# Fitting an antibody to the mixed surface of ThiS

How can a binder cover an exposed hydrophobic patch while satisfying the charges around it? That was the problem at this site on ThiS, a sulfur carrier protein from Gammaproteobacteria. Nonpolar side chains lay beside carboxylates, basic groups and backbone, and burying a polar group without a partner costs energy. Every structure here was computed, and every gain, loss or tie was an estimate, never a measurement.

The target sequence: MPKLSLNGEQITLLDLKSLSSLLDDQGYQSQKIAVAINGSFVPRSQYGETMVNDNDEVDVIQAVGGG

The starting antibody Fv: VH: EVQLQQSGVELVRAGSSVKMSCKASGYTFTDHSMNWVKQRPGQGLEWIGYNNPRRDVITYNEKFKGKTTLTVDKSSNTAYMQLRSLTSEDSAVYFCARSGRGAAALQLDYWGQGTTLTVSS VL: DIQMTQIPSSLSASLGDRVSISCRASQDIDGGLNWYQQKPDGTIKLLIYFTSRLDSGVPSRFSGSGSGTDYSLTISNLEQEDIATYFCQQLISNSRTFGGGTKLEIK

Predicted starting complex, target first:
Amino acid sequence: MPKLSLNGEQITLLDLKSLSSLLDDQGYQSQKIAVAINGSFVPRSQYGETMVNDNDEVDVIQAVGGG
Amino acid sequence: EVQLQQSGVELVRAGSSVKMSCKASGYTFTDHSMNWVKQRPGQGLEWIGYNNPRRDVITYNEKFKGKTTLTVDKSSNTAYMQLRSLTSEDSAVYFCARSGRGAAALQLDYWGQGTTLTVSS
Amino acid sequence: DIQMTQIPSSLSASLGDRVSISCRASQDIDGGLNWYQQKPDGTIKLLIYFTSRLDSGVPSRFSGSGSGTDYSLTISNLEQEDIATYFCQQLISNSRTFGGGTKLEIK
């Protein structure tokens, strides 16, 4: 099962998924955010086509808690 | 507190190589990539690349691929940059800078004091 | 490669003034832009990340704004400690290009 870092915390996924699916699962949908994968900015228009992989470092910026 | 302590001033001859260091303290070294930035006298900043010590991955700005080698020593929490085949164009101040994480991602949140390199002919 | 054009290259203003520094990208960077301050002794620190978010401990007289290709840093109520060179940096390409810098002096 893929394991990745989200904002410094390790999470385990059941299966590989798109960045948009990850963000939805983690409660970031409808929030004004920016995302980096492995230190590289991901434009909002690319969330659906960008896949997150094993050992990726995903950072969400301007995230609002309770999401 | 986070500190990045860089090695001292270097005066070297053209054609040689130099290796400078950046010792990190106050955080878990493998949680953050270490970046390097060049500043020529009276000029702006150029990003050289970074080393991700957790993934053991190095990413270079294409401009610097043939010039630089980035390494880390995890046991001493130290990042290194080697410059080869030195010319006067390499005379500059070189900074190490830490990548942030989470909300601080995409930023260089802590910087070393800089290492001045002077290349003489 | 994304070029960052920073204007002005130098700026002189009085204590208490409000100044703005412009940074223009050669293509849309979707807000992926930071601002850094380099003091006269050469030390560098982050001021603003992702266009408008102040780094911890940065005075509220600093603010950032912009979208698309056009971004600015505004400093209100200038203080002596604001003497520095200011740099923008784009974050979306592998070159992570900095602007040319704006040297701020207080007359």
């Amino acid at each position: 099962m893929p394991k990745l870092s989200l904002n410094g915390e390790q999470i385990t996924l059941l299966d590989l998924k798109s960045l948009s699916s990850l963000l939805d699962d983690q409660g970031y949908q409808s929030q004004k955010i920016a995302v980096a994968i492995n230190g590289s900015f991901v434009p909002r228009s690319q969330y659906g086509e960008t896949m997150v992989n094993d050992n990726d470092e995903v950072d969400v910026i301007q995230a609002v808690g309770g999401g | 507190e986070v500190q990045l302590q860089q090695s001292g001033v270097e005066l070297v001859r053209a054609g040689s190589s130099v290796k400078m260091s950046c010792k990190a303290s106050g955080y878990t070294f493998t949680d953050h990539s270490m970046n390097w930035v060049k500043q020529r006298p009276g000029q702006g900043l150029e990003w050289i690349g970074y080393n991700n010590p957790r993934r053991d991955v190095i990413t270079y700005n294409e401009k610097f691929k043939g010039k630089t080698t980035l390494t880390v020593d995890k046991s001493s929490n130290t990042a290194y940059m080697q410059l080869r085949s030195l010319t006067s164009e390499d005379s500059a101040v070189y900074f190490c800078a830490r990548s942030g994480r989470g909300a601080a991602a995409l930023q260089l949140d802590y910087w070393g004091q800089g290492t001045t390199l002077t290349v003489s002919s | 490669d994304i070029q960052m054009t920073q204007i002005p290259s130098s700026l002189s203003a009085s204590l208490g003034d409000r100044v703005s520094i412009s940074c223009r990208a050669s293509q849309d960077i979707d807000g992926g832009l930071n601002w850094y301050q380099q003091k006269p002794d050469g030390t560098i620190k982050l001021l603003i990340y992702f266009t408008s978010r102040l780094d911890s401990g940065v005075p509220s007289r600093f603010s950032g704004s912009g979208s698309g290709t056009d971004y600015s840093l505004t400093i209100s109520n200038l203080e002596q400690e604001d003497i520095a060179t200011y740099f923008c940096q784009q974050l979306i390409s592998n070159s992570r290009t900095f602007g040319g810098g704006t040297k701020l002096e207080i007359k």

Antibody residues are marked VH or VL and numbered sequentially along each chain; unmarked residues belong to ThiS. At the start, VH Leu106 lay against Ala36, Phe41 and Ile61, while VH Arg54 and VH Arg101 paired with Glu57 and Asp59. Each design was made from, and compared with, the best so far, called the template.

## The third loops and their neighbors

We begin with VH Gly102Tyr + VL Ile92Tyr. The glycine's backbone had hydrogen-bonded to Asp59, and the isoleucine had rested against Phe41. Predicted binding was stronger, and this pair became the template. VH Tyr102 lay over Asn7 and Gly8, while VL Tyr92 reached both Phe41 and Pro43. The broader rings plausibly offset the loss of VH Arg101's salt bridge to Asp59, though neither could be credited alone.

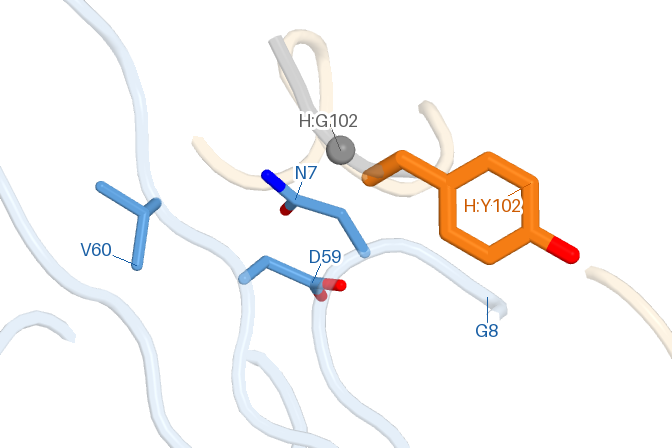
VH Gly102Tyr beside Asn7, Gly8, Asp59 and Val60, with the old side chain gray, the new one orange and target residues blue. Here and below, any dashes link polar atoms that lie close in one sampled model; a bond that most other predictions lack is treated as absent in the text.

VL Asp30Asn + VL Phe50Leu replaced an aspartate that touched Phe41 and formed a salt bridge with Arg44, and a ring that lay against Ala34 and Ile61. The predicted loss was large. The antibody could no longer be placed reliably, perhaps for want of the charge, the ring or both.

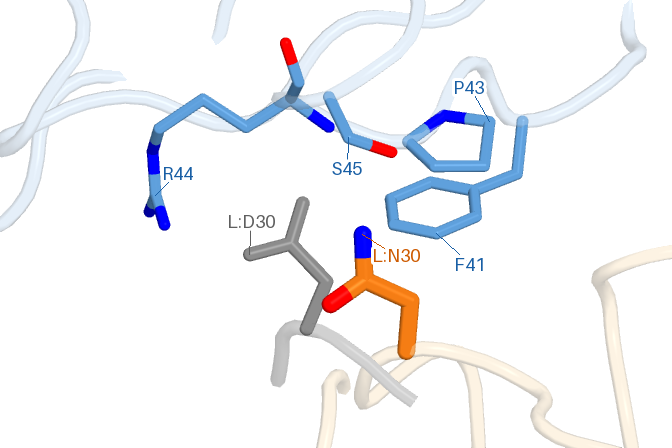
VL Asp30Asn with Phe41, Pro43, Arg44 and Ser45.

VH Ala105Pro altered a CDR-H3 residue resting against Asp59. This design came out behind in the prediction. Its binding position was uncertain; proline, which restricts the backbone and removes an amide hydrogen, may have disturbed the loop.

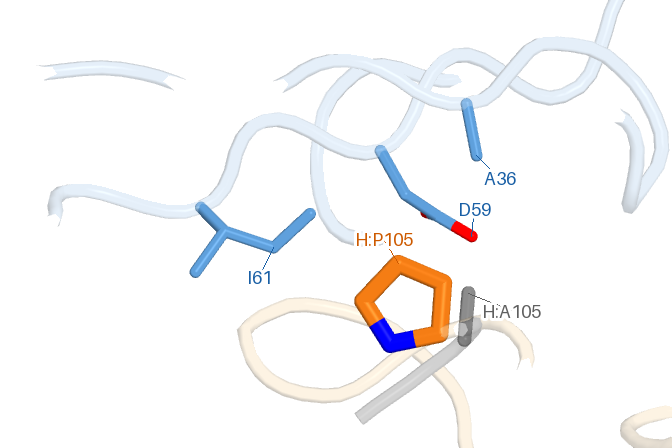
VH Ala105Pro with Ala36, Asp59 and Ile61.

## From Val64 across to Asn38

In CDR-L2, VL Arg53Asn shortened a side chain that hydrogen-bonded to the backbone of Gln62. The design was predicted to bind more tightly and became the template. The asparagine contacted Ala63 and Val64 and hydrogen-bonded to the Val64 backbone, while VH Arg55 gained a hydrogen bond to Asn38. A compact amide probably suited this uncharged stretch better than a long, flexible cation.

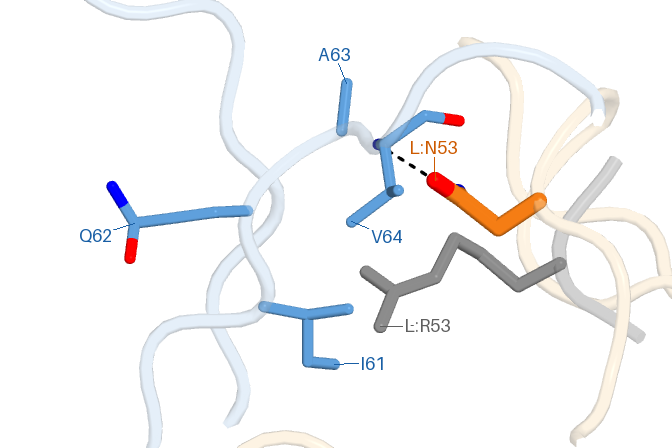
VL Arg53Asn alongside Ile61, Gln62, Ala63 and Val64.

VL Gly32Glu + VL Leu91Tyr enlarged two residues that only grazed Phe41. Predicted binding was far weaker, with no dependable arrangement of the complex. A carboxylate beside that nonpolar ring could have been costly, as could displacing the leucine with a bulkier tyrosine.

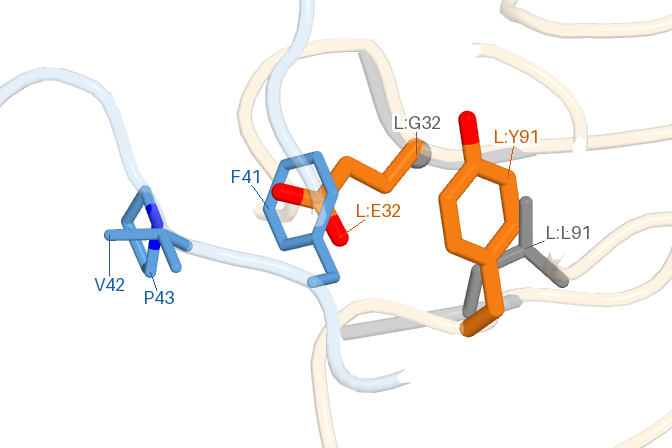
VL Gly32Glu + VL Leu91Tyr laid onto the earlier design's pose, with Phe41, Val42 and Pro43.

In VH Tyr50His + VL Phe50Ser, the tyrosine had brushed Asn38, Gly39 and Ser40, and the phenylalanine had covered Ala34 and Phe41. The pair fell far behind in the prediction, and its placement was unreliable. Both designs lacking VL Phe50 had now fared badly, suggesting that the ring mattered, although each carried another substitution.

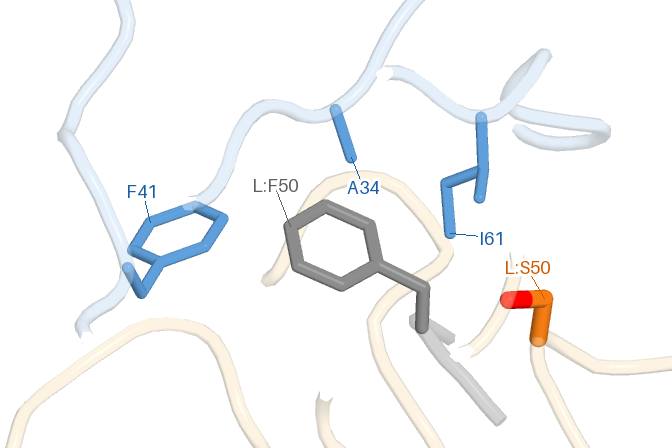
VL Phe50Ser with Ala34, Phe41 and Ile61.

## Around Asp59 and Phe41

VH Ala105Pro returned on the template containing VL Asn53, where the alanine still touched Asp59. Predicted binding was essentially unchanged, and the template stayed. Proline contacted Ala36, Asp59 and Ile61, and VH Arg101 regained its salt bridge to Asp59. The ring could apparently fit here, but the added contacts brought no clear benefit.

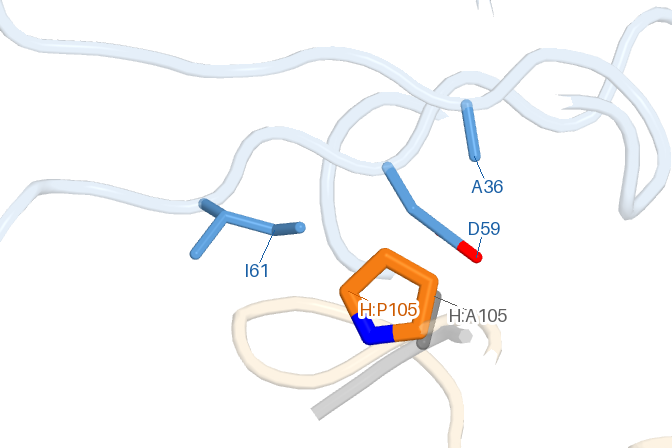
VH Ala105Pro near Ala36, Asp59 and Ile61.

VH Tyr50Leu + VH Ala105Asp changed the tyrosine skimming Asn38 through Ser40 and the alanine against Asp59. The result was a predicted loss. The leucine found no lasting partner, the aspartate touched Gly39, and VH Leu106 lost contact with Ala36. Repulsion from Asp59 was a plausible cause, but removing the tyrosine could also have contributed.

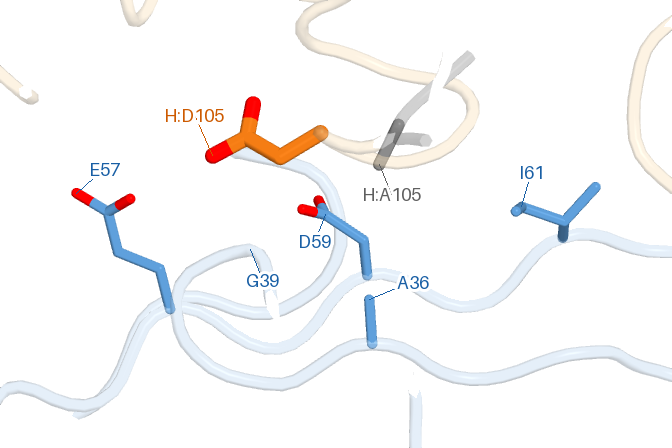
VH Ala105Asp with Ala36, Gly39, Glu57, Asp59 and Ile61.

VL Gly32Ala added a methyl group where glycine had scarcely reached Phe41. It came out ahead in the prediction and was carried forward. Alanine now sat against the ring, probably filling a little space with nonpolar surface. Elsewhere, VH Arg55 traded its hydrogen bond to Asn38 for a salt bridge with Glu57.

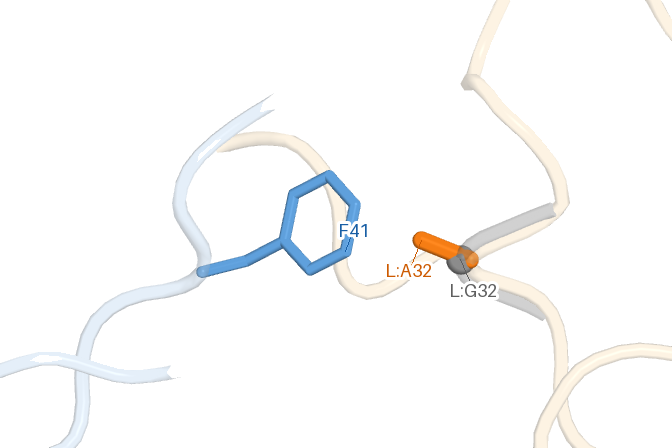
VL Gly32Ala beside Phe41.

VH Ala103Gly removed a methyl group from a residue in slight contact with Asn7, Val60 and Ile61. The prediction was about level, so the alanine remained. Glycine made a backbone hydrogen bond to Asn7, and VH Asn52 bonded to Glu57 as VH Arg55 lost its bridge there. These exchanges may simply have cancelled.

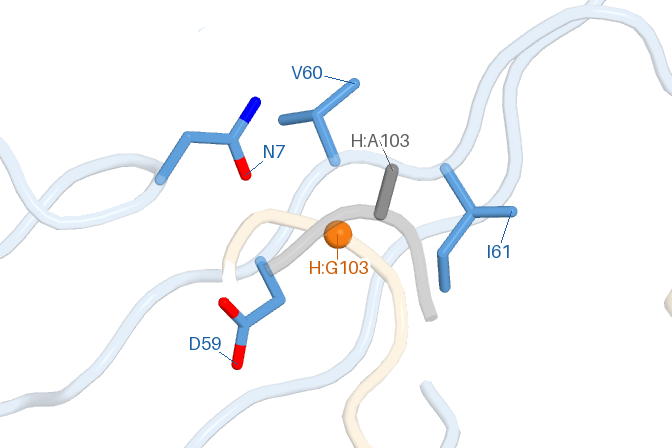
VH Ala103Gly with Asn7, Asp59, Val60 and Ile61.

VL Ala32Ile enlarged the side chain resting against Phe41. Predicted binding was stronger, and isoleucine entered the template. It kept the same partner, presumably covering the ring more fully. Polar contacts shifted too: VH Arg101 gained a salt bridge with Glu57, while VL Asp30 lost its hydrogen bond to the Arg44 backbone.

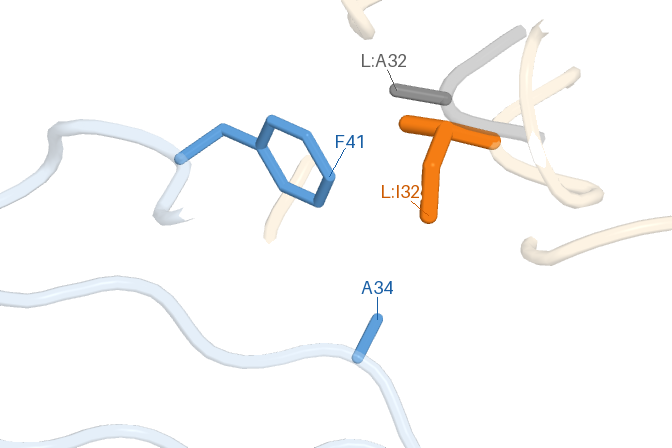
VL Ala32Ile with Ala34 and Phe41.

## The heavy-chain loops

With VL Ile32 in place, VH Ala105Pro replaced an alanine that now touched both Asp59 and Ile61. This design was predicted to bind much more weakly. Proline kept the same partners, so the contacts did not explain the drop. Its effect seemed to depend on the template, ranging from neutral to severely unfavorable.

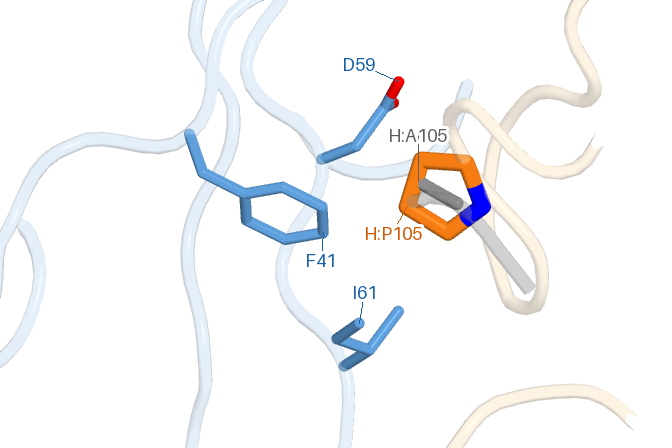
VH Ala105Pro with Phe41, Asp59 and Ile61.

VH Ala103Gly was also repeated on this template, where alanine again lay lightly against Asn7, Val60 and Ile61. Predicted binding weakened. Glycine kept those faint contacts without forming the hydrogen bond to Asn7. Added flexibility may have carried a cost that nothing offset this time.

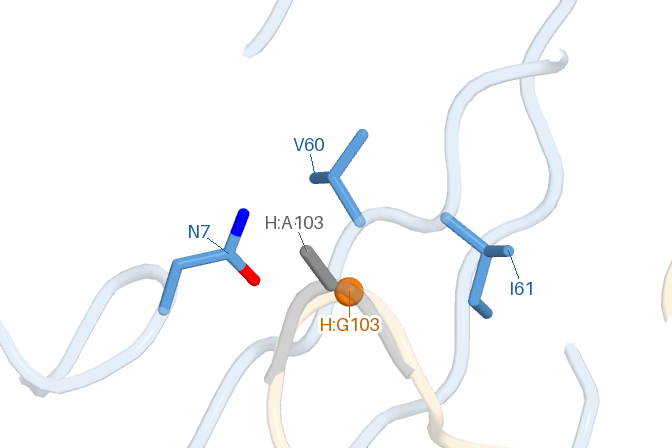
VH Ala103Gly near Asn7, Val60 and Ile61.

VH Pro53Leu changed a CDR-H2 residue with no persistent contact with ThiS. The prediction hardly moved, and the template was retained. Leucine made no lasting contact either, as might be expected outside the binding surface.

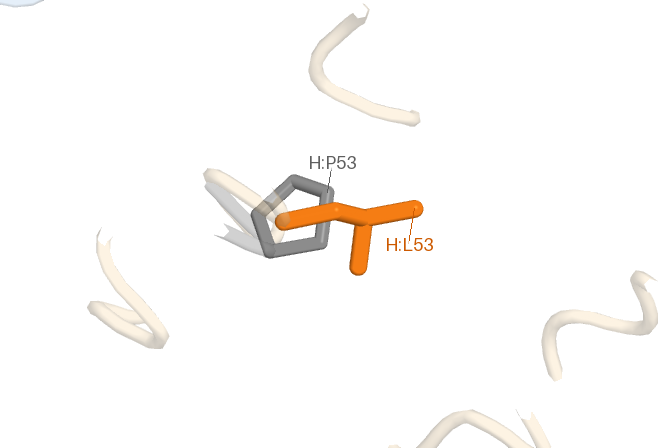
VH Pro53Leu, with no target residue close enough to be drawn.

## The light-chain loops and the flanks of CDR-H3

VL Leu91Lys + VL Tyr92Asn replaced a leucine at the fringe of Phe41 and a tyrosine lying against it. A large predicted loss followed, and the complex had no reliable orientation. Trading both for charged or small polar groups probably stripped away part of the ring's hydrophobic surroundings.

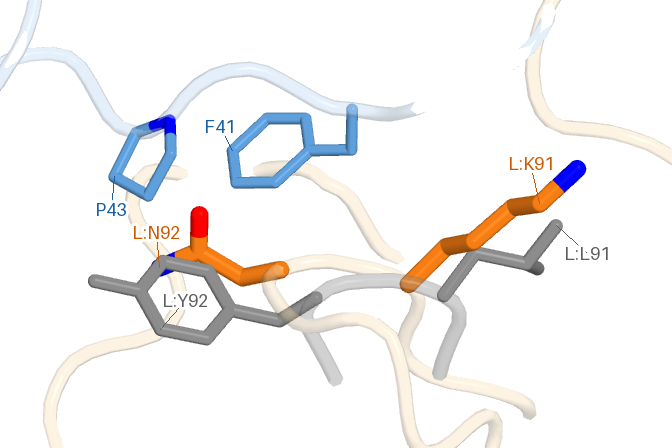
VL Leu91Lys + VL Tyr92Asn with Phe41 and Pro43.

VH Ala103Gly + VL Gly31Asp changed the alanine grazing Asn7, Val60 and Ile61, along with a glycine that had no regular partner. The design came out behind in the prediction. VH Gly103 hydrogen-bonded to Asn7, and VL Asp31 formed a salt bridge with Lys32, but VL Asp30 lost its own bridge to that lysine. VH Leu106 also left Ile61, and VL Tyr92 left Phe41. The new polar contacts apparently came at the expense of existing ones, although VH Gly103 alone had already been unfavorable on this template.

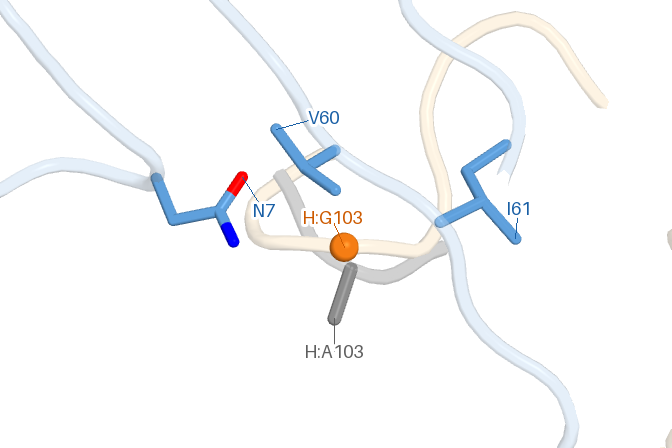
VH Ala103Gly beside Asn7, Val60 and Ile61.

VH Gln107Ala trimmed a residue with no sustained target contact. Predicted binding was weaker. Alanine likewise had no partner; VL Phe50 lost contact with Lys32, while VH Tyr50 gained a hydrogen bond to Ser40. The glutamine may have supported the neighboring loops, but the contacts left the cause unclear.

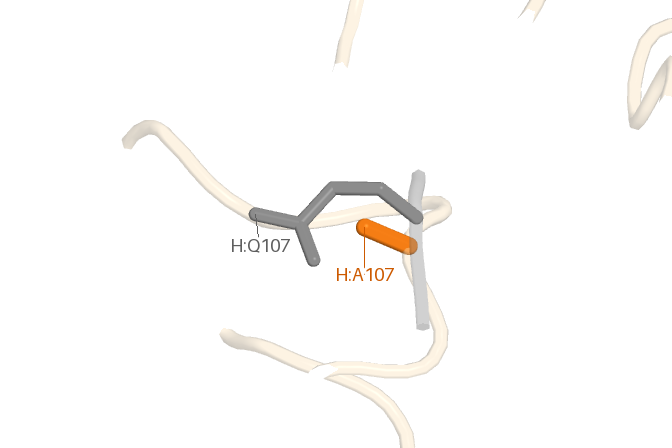
VH Gln107Ala, with no target residue near enough to be drawn.

VL Leu91Asn changed, on its own, the leucine that just reached Phe41. The design was predicted to bind far more weakly. Asparagine made the same marginal contact, so direct interactions offered little explanation. Together with the paired tyrosine and lysine designs, this suggested that leucine's shape and nonpolar character helped organize the binding site.

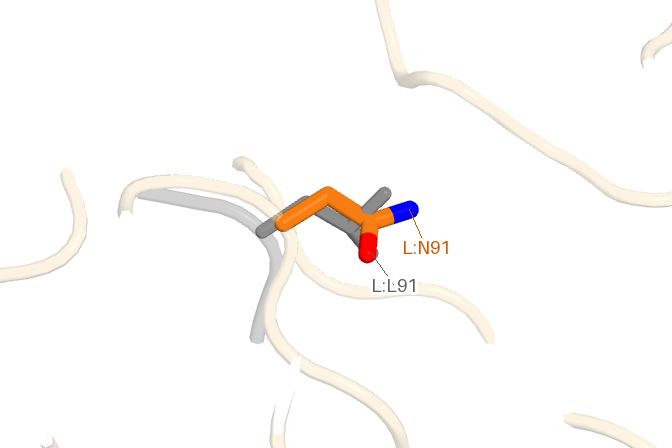
VL Leu91Asn, with no target residue within drawing range.

## What the ThiS surface asks for

The best design carried VH Gly102Tyr + VL Gly32Ile + VL Arg53Asn + VL Ile92Tyr. It came out far ahead of the start in the prediction, with moderate confidence in the modelled interface.

Its sequence: VH: EVQLQQSGVELVRAGSSVKMSCKASGYTFTDHSMNWVKQRPGQGLEWIGYNNPRRDVITYNEKFKGKTTLTVDKSSNTAYMQLRSLTSEDSAVYFCARSGRYAAALQLDYWGQGTTLTVSS VL: DIQMTQIPSSLSASLGDRVSISCRASQDIDGILNWYQQKPDGTIKLLIYFTSNLDSGVPSRFSGSGSGTDYSLTISNLEQEDIATYFCQQLYSNSRTFGGGTKLEIK

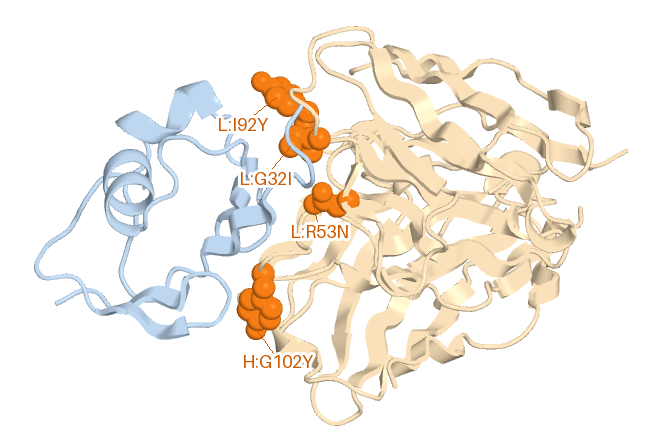
The whole final complex, with ThiS pale blue, the antibody pale orange and side chains that differ from the start as orange spheres.

The predictions favored hydrophobic cover over Ala34, Ala36, Phe41 and Ile61, supplied by VH Leu106, VL Phe50, VL Ile32 and VL Tyr92. The clearest lesson was at VL position 32, where alanine improved on glycine and isoleucine on alanine. VH Tyr102 extended the cover to Asn7 and Gly8, though it was introduced only together with VL Tyr92.

Around that center, the favored design matched polar partners. VH Arg54 and VH Arg101 met the acidic Glu57 and Asp59, VH Asn52 and VH Arg55 bonded to Asn38, and VL Asp30 met Lys32 and Arg44. These were retained contacts, not individually tested ones. By the backbone of Gln62 and Val64, a short neutral amide at VL position 53 was preferred to arginine.

The predictions argued for keeping alanine at VH positions 103 and 105, where glycine and proline, respectively, never helped. They also favored retaining VL Leu91 and VH Gln107 despite their slight or absent target contact. On the less direct evidence of paired substitutions, the things to avoid were removing the VL Phe50 ring, placing charges against Phe41 and bringing an acid near Asp59.